The target is a Nif11-like leader peptide family natural product from Polyangium. Its binding site is largely helical, combining hydrophobic side chains with charged and polar ones.

Target sequence: MSKKSVEELIGRALTDVEFRKKLLAAPEATLTAEGYEAGPEVIEAIKSANPDEVNAMAQGLESQMAQRKAAS

Starting antibody Fv: VH: EVQLLESGGGVVQPGGSLRLSCAASGFTPILDTDNWVRQAPGRGLEWVSAINGDDGSIYYADSVKGRFTISRDNSKNTLYLQMNSLRAEDTAVYYCAKVLVFTVDGEKFQLLDYWGQGTLVTVSS VL: DIVMTQSPLSLPVTPGEPASISCRSSQSLLDSDGDNDLDWYLQKPGQSPQLLIYLASNRYSGVPDRFSGSGSGTDFTLKISRVEAEDVGVYYCMQTFQNTPTFGQGTRLEIK

Computed backbone of the complex, before any changes:
């Protein structure tokens, strides 16, 4: 999985609540269904993720995105 | 909450070796870049080494190349720095840091920038 | 390696007044994506560094809006619109344009 594709996967997990829920609950199945080719290191990282920390990151991203929109 | 804790620092003679560890707890995507950064007493920051999370590419500052080896064990969520042929100028507090960059709609964001408390390495005779 | 030069190296300020810190790189930090690969860090006394600004002008999460970054290419500026006592520490710029990042020397901000 290339660096760019990984960065986009993370961005989607942080902005799409339904995708995030599926991804954290069933990583391999979700990645396959959505057409991602993820190596074992990516899969293990998702499996070990703390959902509360992922949600906190998502809230931080929403704030930054709102901040950038206000500045434009 | 991600927490980073360095260990393995101490006093060593020139030419000696030390192995530093950085244990991470909490959510840590393996896609983040793991860094070692050092700070000699009373001095500024100096980047030492990194492993890119996505492709595993490894980089070193010229000052440590050939003497230091960075590695990580994702199953233990631990980053390492093997330091060989130590010199007095390697005396510093060594920090580990985790950085995550990602994109949304083609724009880059950096939401993770976590640093440990540091571990002191003193190289003296 | 890209050399990062900060000025001033020591910056005494009165609380409530603005502060400005300059960072110059020995080569352009503008990457192929159109981003300036320059970050600003603050190290408060006795603490680990913390990120303030990434990609020249983006505030990191939780950073007060009195901090702003600007500049492009080789010349960058960090501004604090009104300095507070909690802003005391050493400010570093760091280039991430190369795979081997380098820091500036640091600017020590002090209350006078």
């Amino acid at each position: 999985m290339s660096k760019k594709s990984v960065e986009e996967l993370i961005g989607r997990a942080l902005t799409d609540v339904e995708f995030r829920k599926k991804l954290l609950a069933a990583p391999e199945a979700t990645l396959t269904a959505e057409g991602y080719e993820a190596g074992p290191e990516v899969i293990e990282a998702i499996k070990s993720a703390n959902p509360d920390e992922v949600n906190a990151m998502a809230q931080g991203l929403e704030s930054q995105m709102a901040q950038r929109k206000a500045a434009s | 909450e991600v927490q980073l804790l360095e260990s393995g620092g101490g006093v060593v003679q020139p030419g000696g070796s030390l192995r530093l560890s950085c244990a991470a707890s909490g959510f840590t995507p393996i896609l983040d870049t793991d860094n070692w950064v050092r700070q000699a007493p009373g001095r500024g920051l100096e980047w030492v080494s990194a492993i890119n999370g996505d492709d595993g590419s490894i980089y070193y500052a010229d000052s440590v190349k050939g003497r230091f080896t960075i590695s990580r064990d994702n199953s233990k969520n631990t980053l390492y720095l093997q330091m060989n042929s130590l010199r007095a100028e390697d005396t510093a507090v060594y920090y580990c840091a985790k950085v995550l960059v990602f994109t949304v709609d083609g724009e880059k964001f950096q939401l993770l920038d976590y640093w440990g408390q540091g571990t002191l390495v003193t190289v003296s005779s | 390696d890209i050399v990062m030069t900060q000025s001033p190296l020591s910056l005494p300020v009165t609380p409530g007044e603005p502060a400005s810190i300059s960072c110059r790189s020995s080569q352009s930090l503008l990457d192929s994506d159109g981003d300036n690969d320059l970050d600003w860090y603050l190290q408060k006394p006795g603490q680990s560094p913390q990120l303030l600004i990434y990609l020249a002008s983006n505030r990191y999460s939780g950073v007060p809006d009195r901090f702003s970054g600007s500049g492009s290419g080789t010349d960058f500026t960090l501004k604090i619109s009104r300095v507070e006592a909690e802003d005391v520490g050493v400010y570093y710029c760091m280039q991430t344009f190369q795979n081997t990042p380098t820091f500036g020397q640091g600017t020590r901000l002090e209350i006078k």

Binder residues carry H: or L: for the heavy or light chain, and target residues have no prefix. Numbering is sequential along each chain. All structures and rankings are computed predictions of the interface, with no experiment behind them. Each candidate is made from and compared with the parent, the best design so far.

## Candidate 1: L:R59K

L:R59K, in CDR-L2, ranks about the same as the parent and is not kept. Arginine grazes Q64 and Q67, whereas lysine rests against Q67. The charge is preserved, and the closer contact brings no evident benefit.

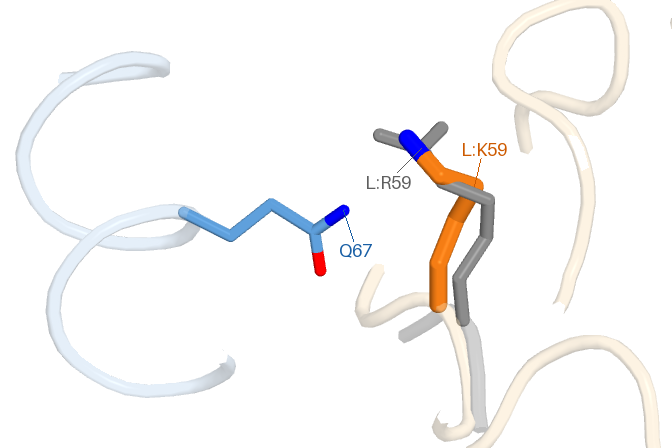
L:R59K beside Q67, with the old side chain in gray, the new one in orange and the target in blue. Dashes in these pictures mark polar contacts in a single prediction; the text follows the consensus of the predictions, so the two can differ.

## Candidate 2: H:T103E

H:T103E, in CDR-H3, leaves the ranking essentially unchanged and is set aside. The backbone-to-backbone hydrogen bond with E7 survives. Glutamate adds packing against E7 and E8 but brings its negative charge close to theirs, so the effects may cancel.

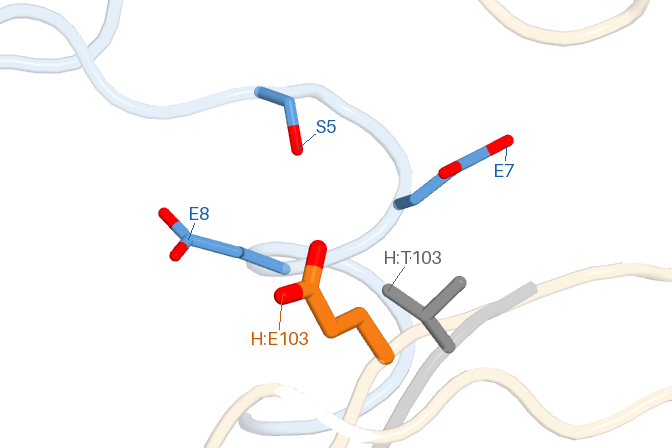
H:T103E with target residues S5, E7 and E8.

## Candidate 3: H:L100Q

The CDR-H3 substitution H:L100Q ranks about level with the parent, which stays. Leucine only brushes I10 and M57, and glutamine only I10, while H:L111 loses contact with G60. So marginal a position seems able to accept a polar side chain.

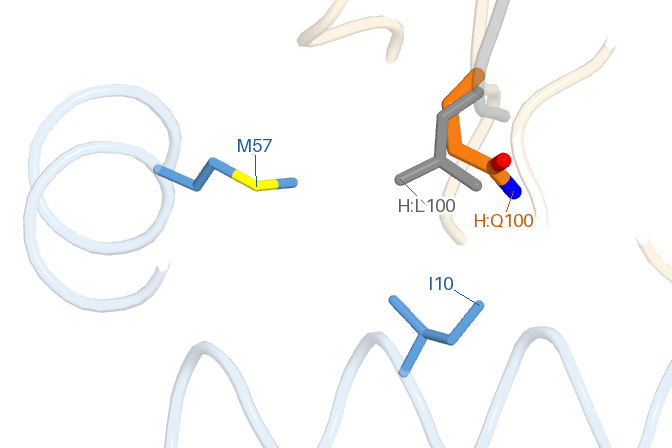
H:L100Q near target residues I10 and M57.

## Candidate 4: L:R59S

L:R59S makes no appreciable difference to the ranking and is not retained. Serine, like arginine, skims Q64 and Q67, and neighboring L:N58 gains packing against R68. Together with the lysine result, this suggests that neither length nor positive charge is needed here.

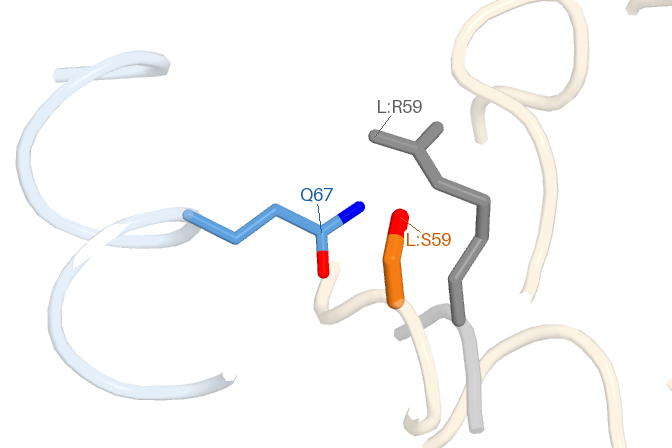
L:R59S beside target residue Q67.

## Candidate 5: H:L31H

With H:L31H in CDR-H1, the candidate ranks about the same, and the parent stands. Leucine lies against V6 and I10, but the more polar histidine finds no stable partner. CDR-H3 also loses contacts with T15, G60 and L61. The contacts do not explain why these losses are tolerated.

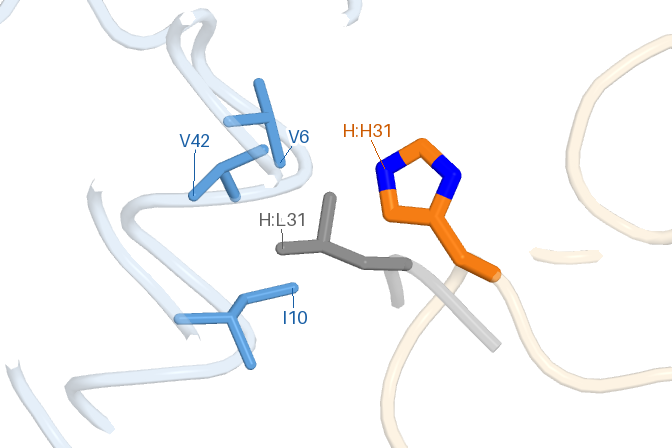
H:L31H with target residues V6, I10 and V42.

## Candidate 6: H:F27R

H:F27R, in CDR-H1, roughly ties with the parent and is dropped. The ring's contacts with A49 and M57 give way to arginine packing against E53, and the backbone hydrogen bond to E53 persists. Elsewhere H:L111 loses L61, while L:R59 gains a backbone hydrogen bond to Q67. Gains and losses may balance.

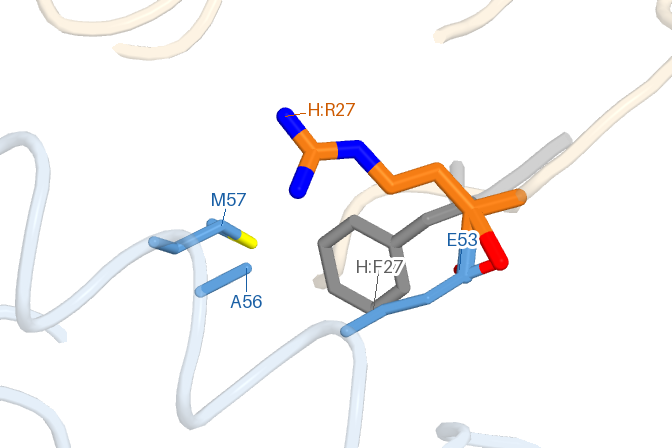
H:F27R near E53, A56 and M57, with the old binder superimposed on the new pose.

## Candidate 7: L:Y54S

The framework substitution L:Y54S ranks much like the parent and is not adopted. Tyrosine hydrogen-bonds to Q64 and R68, whereas the short serine makes no lasting contact. H:F102 loses L14 and L61, and H:V104 trades T15 for L61. Why the ranking holds is unclear from these contacts.

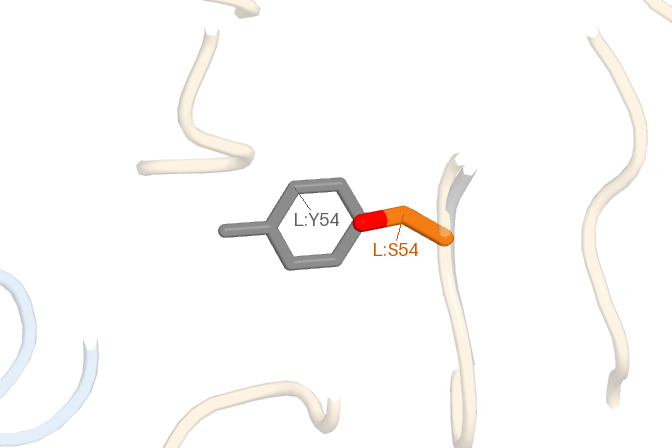
L:Y54S, with the old binder superimposed on the new pose and no target residue close enough to draw.

## Candidate 8: H:P29K

H:P29K, in CDR-H1, scarcely moves the ranking, so the starting design remains the parent. Proline lightly touches A45, and lysine is similarly tentative with A45 and S48. Neither the rigid ring nor the flexible, charged chain appears to contribute much.

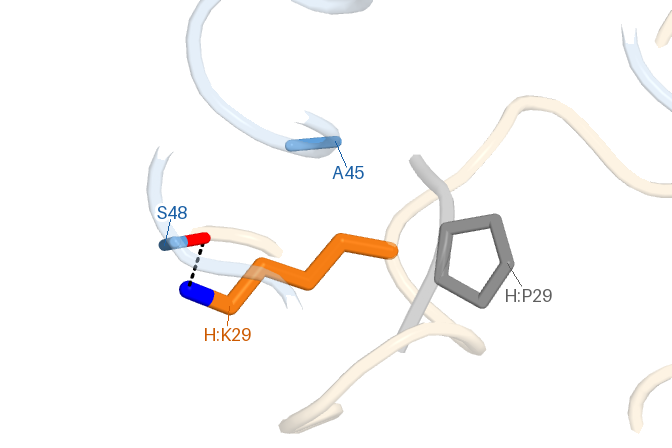
H:P29K near target residues A45 and S48.

## Candidate 9: H:D54Y

H:D54Y, in CDR-H2, ranks far better, and this candidate becomes the parent. Aspartate packs against K3 alone, whereas tyrosine reaches both K3 and V6. H:T103 also gains a hydrogen bond to the backbone of E8. A broad aromatic ring can cover both valine and the hydrocarbon stem of lysine, which probably suits this patch better than a small carboxylate does.

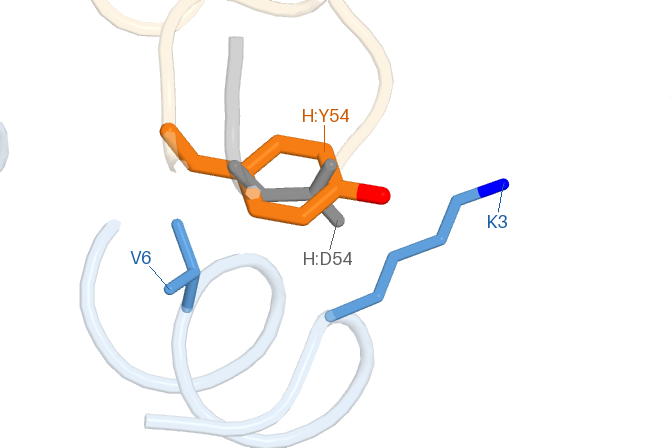
H:D54Y with target residues K3 and V6.

## Candidate 10: L:Y54F

L:Y54F ranks worse than the new parent and is discarded. Removing the hydroxyl removes the hydrogen bond to R68, and the remaining ring has no stable target contact. H:I30 meanwhile shifts from A45 to M57. The lost bond may matter in this parent, although serine's neutral result in the starting design argues against a general requirement.

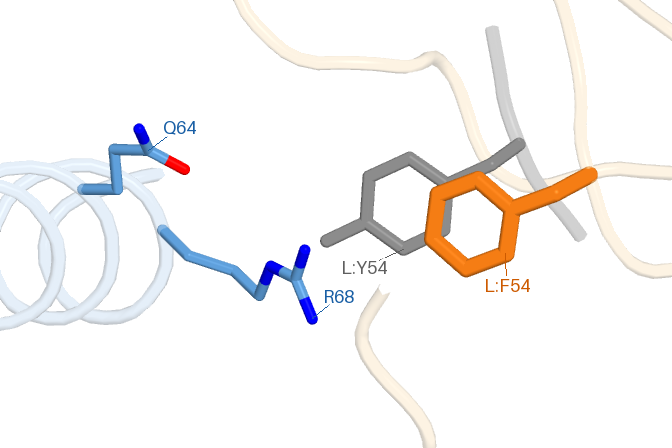
L:Y54F near target residues Q64 and R68.

## Candidate 11: H:L31T

H:L31T gives a worse ranking, so leucine stays. In this parent it lies against I10, V42 and A45. The shorter, polar threonine contacts only V6, though H:I30 picks up I10. Reduced hydrophobic coverage is a plausible cause, but histidine was tolerated earlier, so the value of leucine may depend on the surrounding interface.

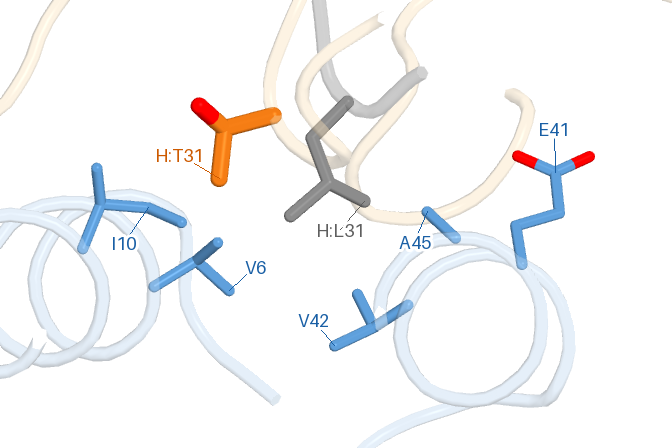
H:L31T among target residues V6, I10, E41, V42 and A45.

## Candidate 12: H:F109L

The candidate carrying H:F109L, in CDR-H3, ranks worse and is rejected. Phenylalanine spans L61, Q64, M65 and R68, while leucine hardly reaches L61, M65 and R68. The hydrogen bonds to R68 from L:Y54 and the H:K108 backbone disappear, and H:V104 exchanges G11 for M65. The ring probably both covers this helix face and helps position R68 for its partners.

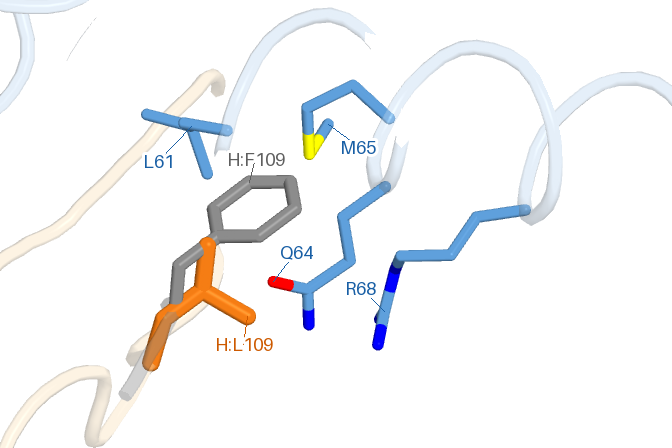
H:F109L with target residues L61, Q64, M65 and R68.

## Candidate 13: H:V104L

H:V104L, in CDR-H3, ranks worse, leaving the parent in place. Valine sits against G11 and T15; leucine keeps T15 and reaches M65 but leaves G11. H:F102 loses E7, H:F109 loses L61, and H:T103 trades its hydrogen bond to E8 for packing against E7 and E8. Glycine permits a close approach to the helix, and the longer side chain may disturb that fit.

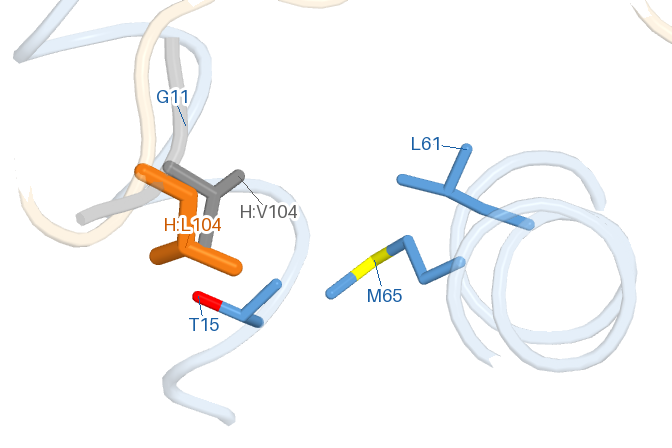
H:V104L among target residues G11, T15, L61 and M65.

## Candidate 14: H:F102I

H:F102I, in CDR-H3, ranks better and is carried forward. Isoleucine retains the ring's contacts with I10, G11 and L61 but gives up E7 and L14. H:T103 now packs against E7 and E8, losing its hydrogen bond to E8, and H:V104 adds M65. The compact, branched side chain may let its neighbors settle more closely onto the target.

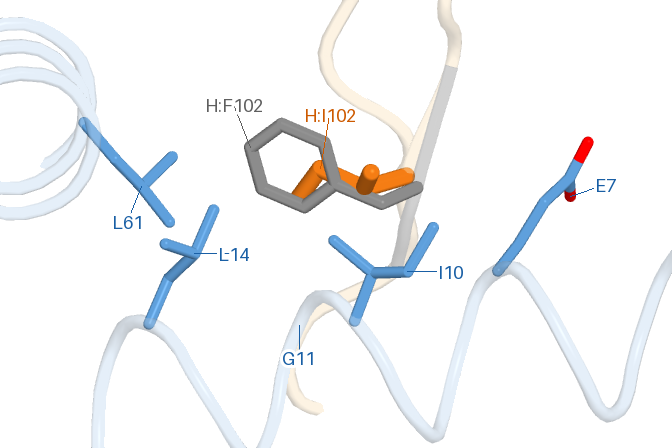
H:F102I with target residues E7, I10, G11, L14 and L61.

## Candidate 15: H:T103I

Adding H:T103I produces a better ranking and a new parent. Isoleucine preserves the backbone hydrogen bond with E7 and the packing against E7 and E8, and extends to K4. H:F27 also gains contact with M57. A nonpolar side chain plausibly suits the hydrocarbon portions of K4, E7 and E8, without the repulsion expected from glutamate.

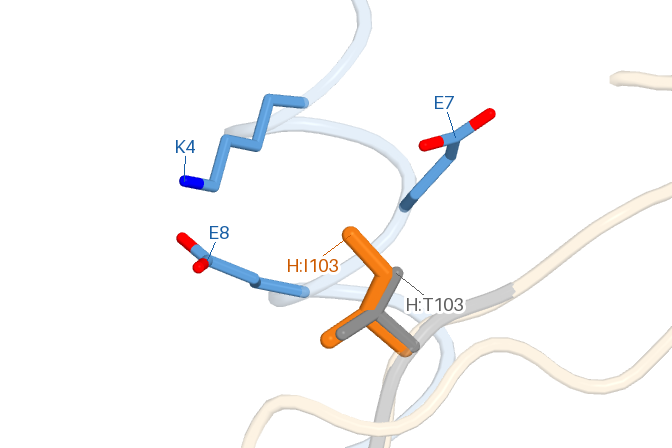
H:T103I with target residues K4, E7 and E8.

## Candidate 16: L:Y54F

Tried in this parent, L:Y54F ranks about the same and is not kept. The hydrogen bond to R68 is again lost, leaving a glancing contact, but H:Q110 gains a backbone hydrogen bond to Q64 that may compensate. The same substitution can thus fare differently in different parents.

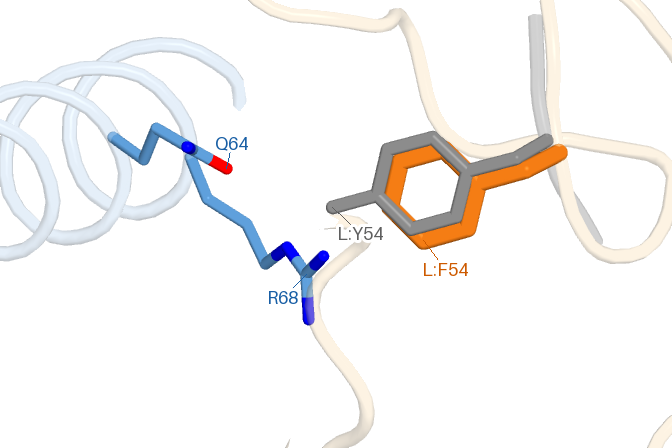
L:Y54F beside target residues Q64 and R68.

## The resulting design

The best design is candidate 15, carrying H:D54Y+H:F102I+H:T103I. It ranks far better than the start, and its interface is predicted with confidence.

Final sequence: VH: EVQLLESGGGVVQPGGSLRLSCAASGFTPILDTDNWVRQAPGRGLEWVSAINGYDGSIYYADSVKGRFTISRDNSKNTLYLQMNSLRAEDTAVYYCAKVLVIIVDGEKFQLLDYWGQGTLVTVSS VL: DIVMTQSPLSLPVTPGEPASISCRSSQSLLDSDGDNDLDWYLQKPGQSPQLLIYLASNRYSGVPDRFSGSGSGTDFTLKISRVEAEDVGVYYCMQTFQNTPTFGQGTRLEIK

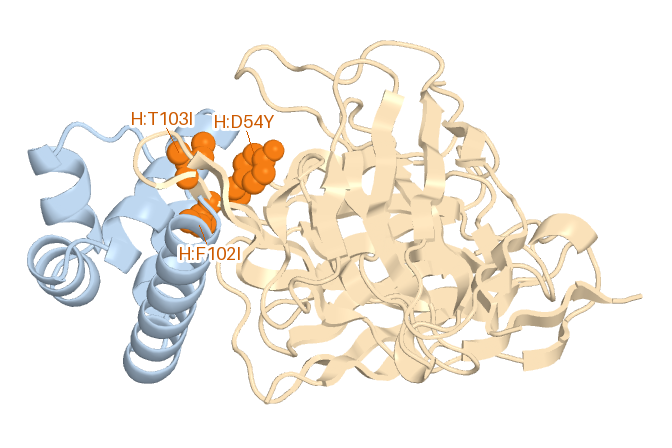
The final complex, with the target in pale blue, the binder in pale orange and the side chains of H:D54Y+H:F102I+H:T103I as orange spheres.

The predictions favor a binder that covers these helices with hydrophobic side chains of well-matched size. Aromatic rings suit H:Y54, against K3 and V6, and H:F109, across L61, Q64, M65 and R68. Compact, β-branched residues suit the middle of CDR-H3: H:I102 against I10, G11 and L61, H:I103 along K4, E7 and E8, and H:V104 over G11, T15 and M65. H:L31 covers I10, V42 and A45.

Polar contacts surround this packing in the model. H:I103 bonds backbone to backbone with E7, and L:D33 forms a salt bridge with K4. R68 makes a salt bridge with H:E107 and hydrogen bonds with L:Y54, L:N58 and the H:K108 backbone. Of these bonds, only that of L:Y54 is probed directly, and its value varies with the parent.

The substitutions tried at the peripheral H:P29, H:L100 and L:R59 offer no predicted gain, nor does an acid beside E7 and E8. With H:Y54 in place, the predictions favor avoiding threonine in place of H:L31, and leucine in place of either the smaller H:V104 or the aromatic H:F109.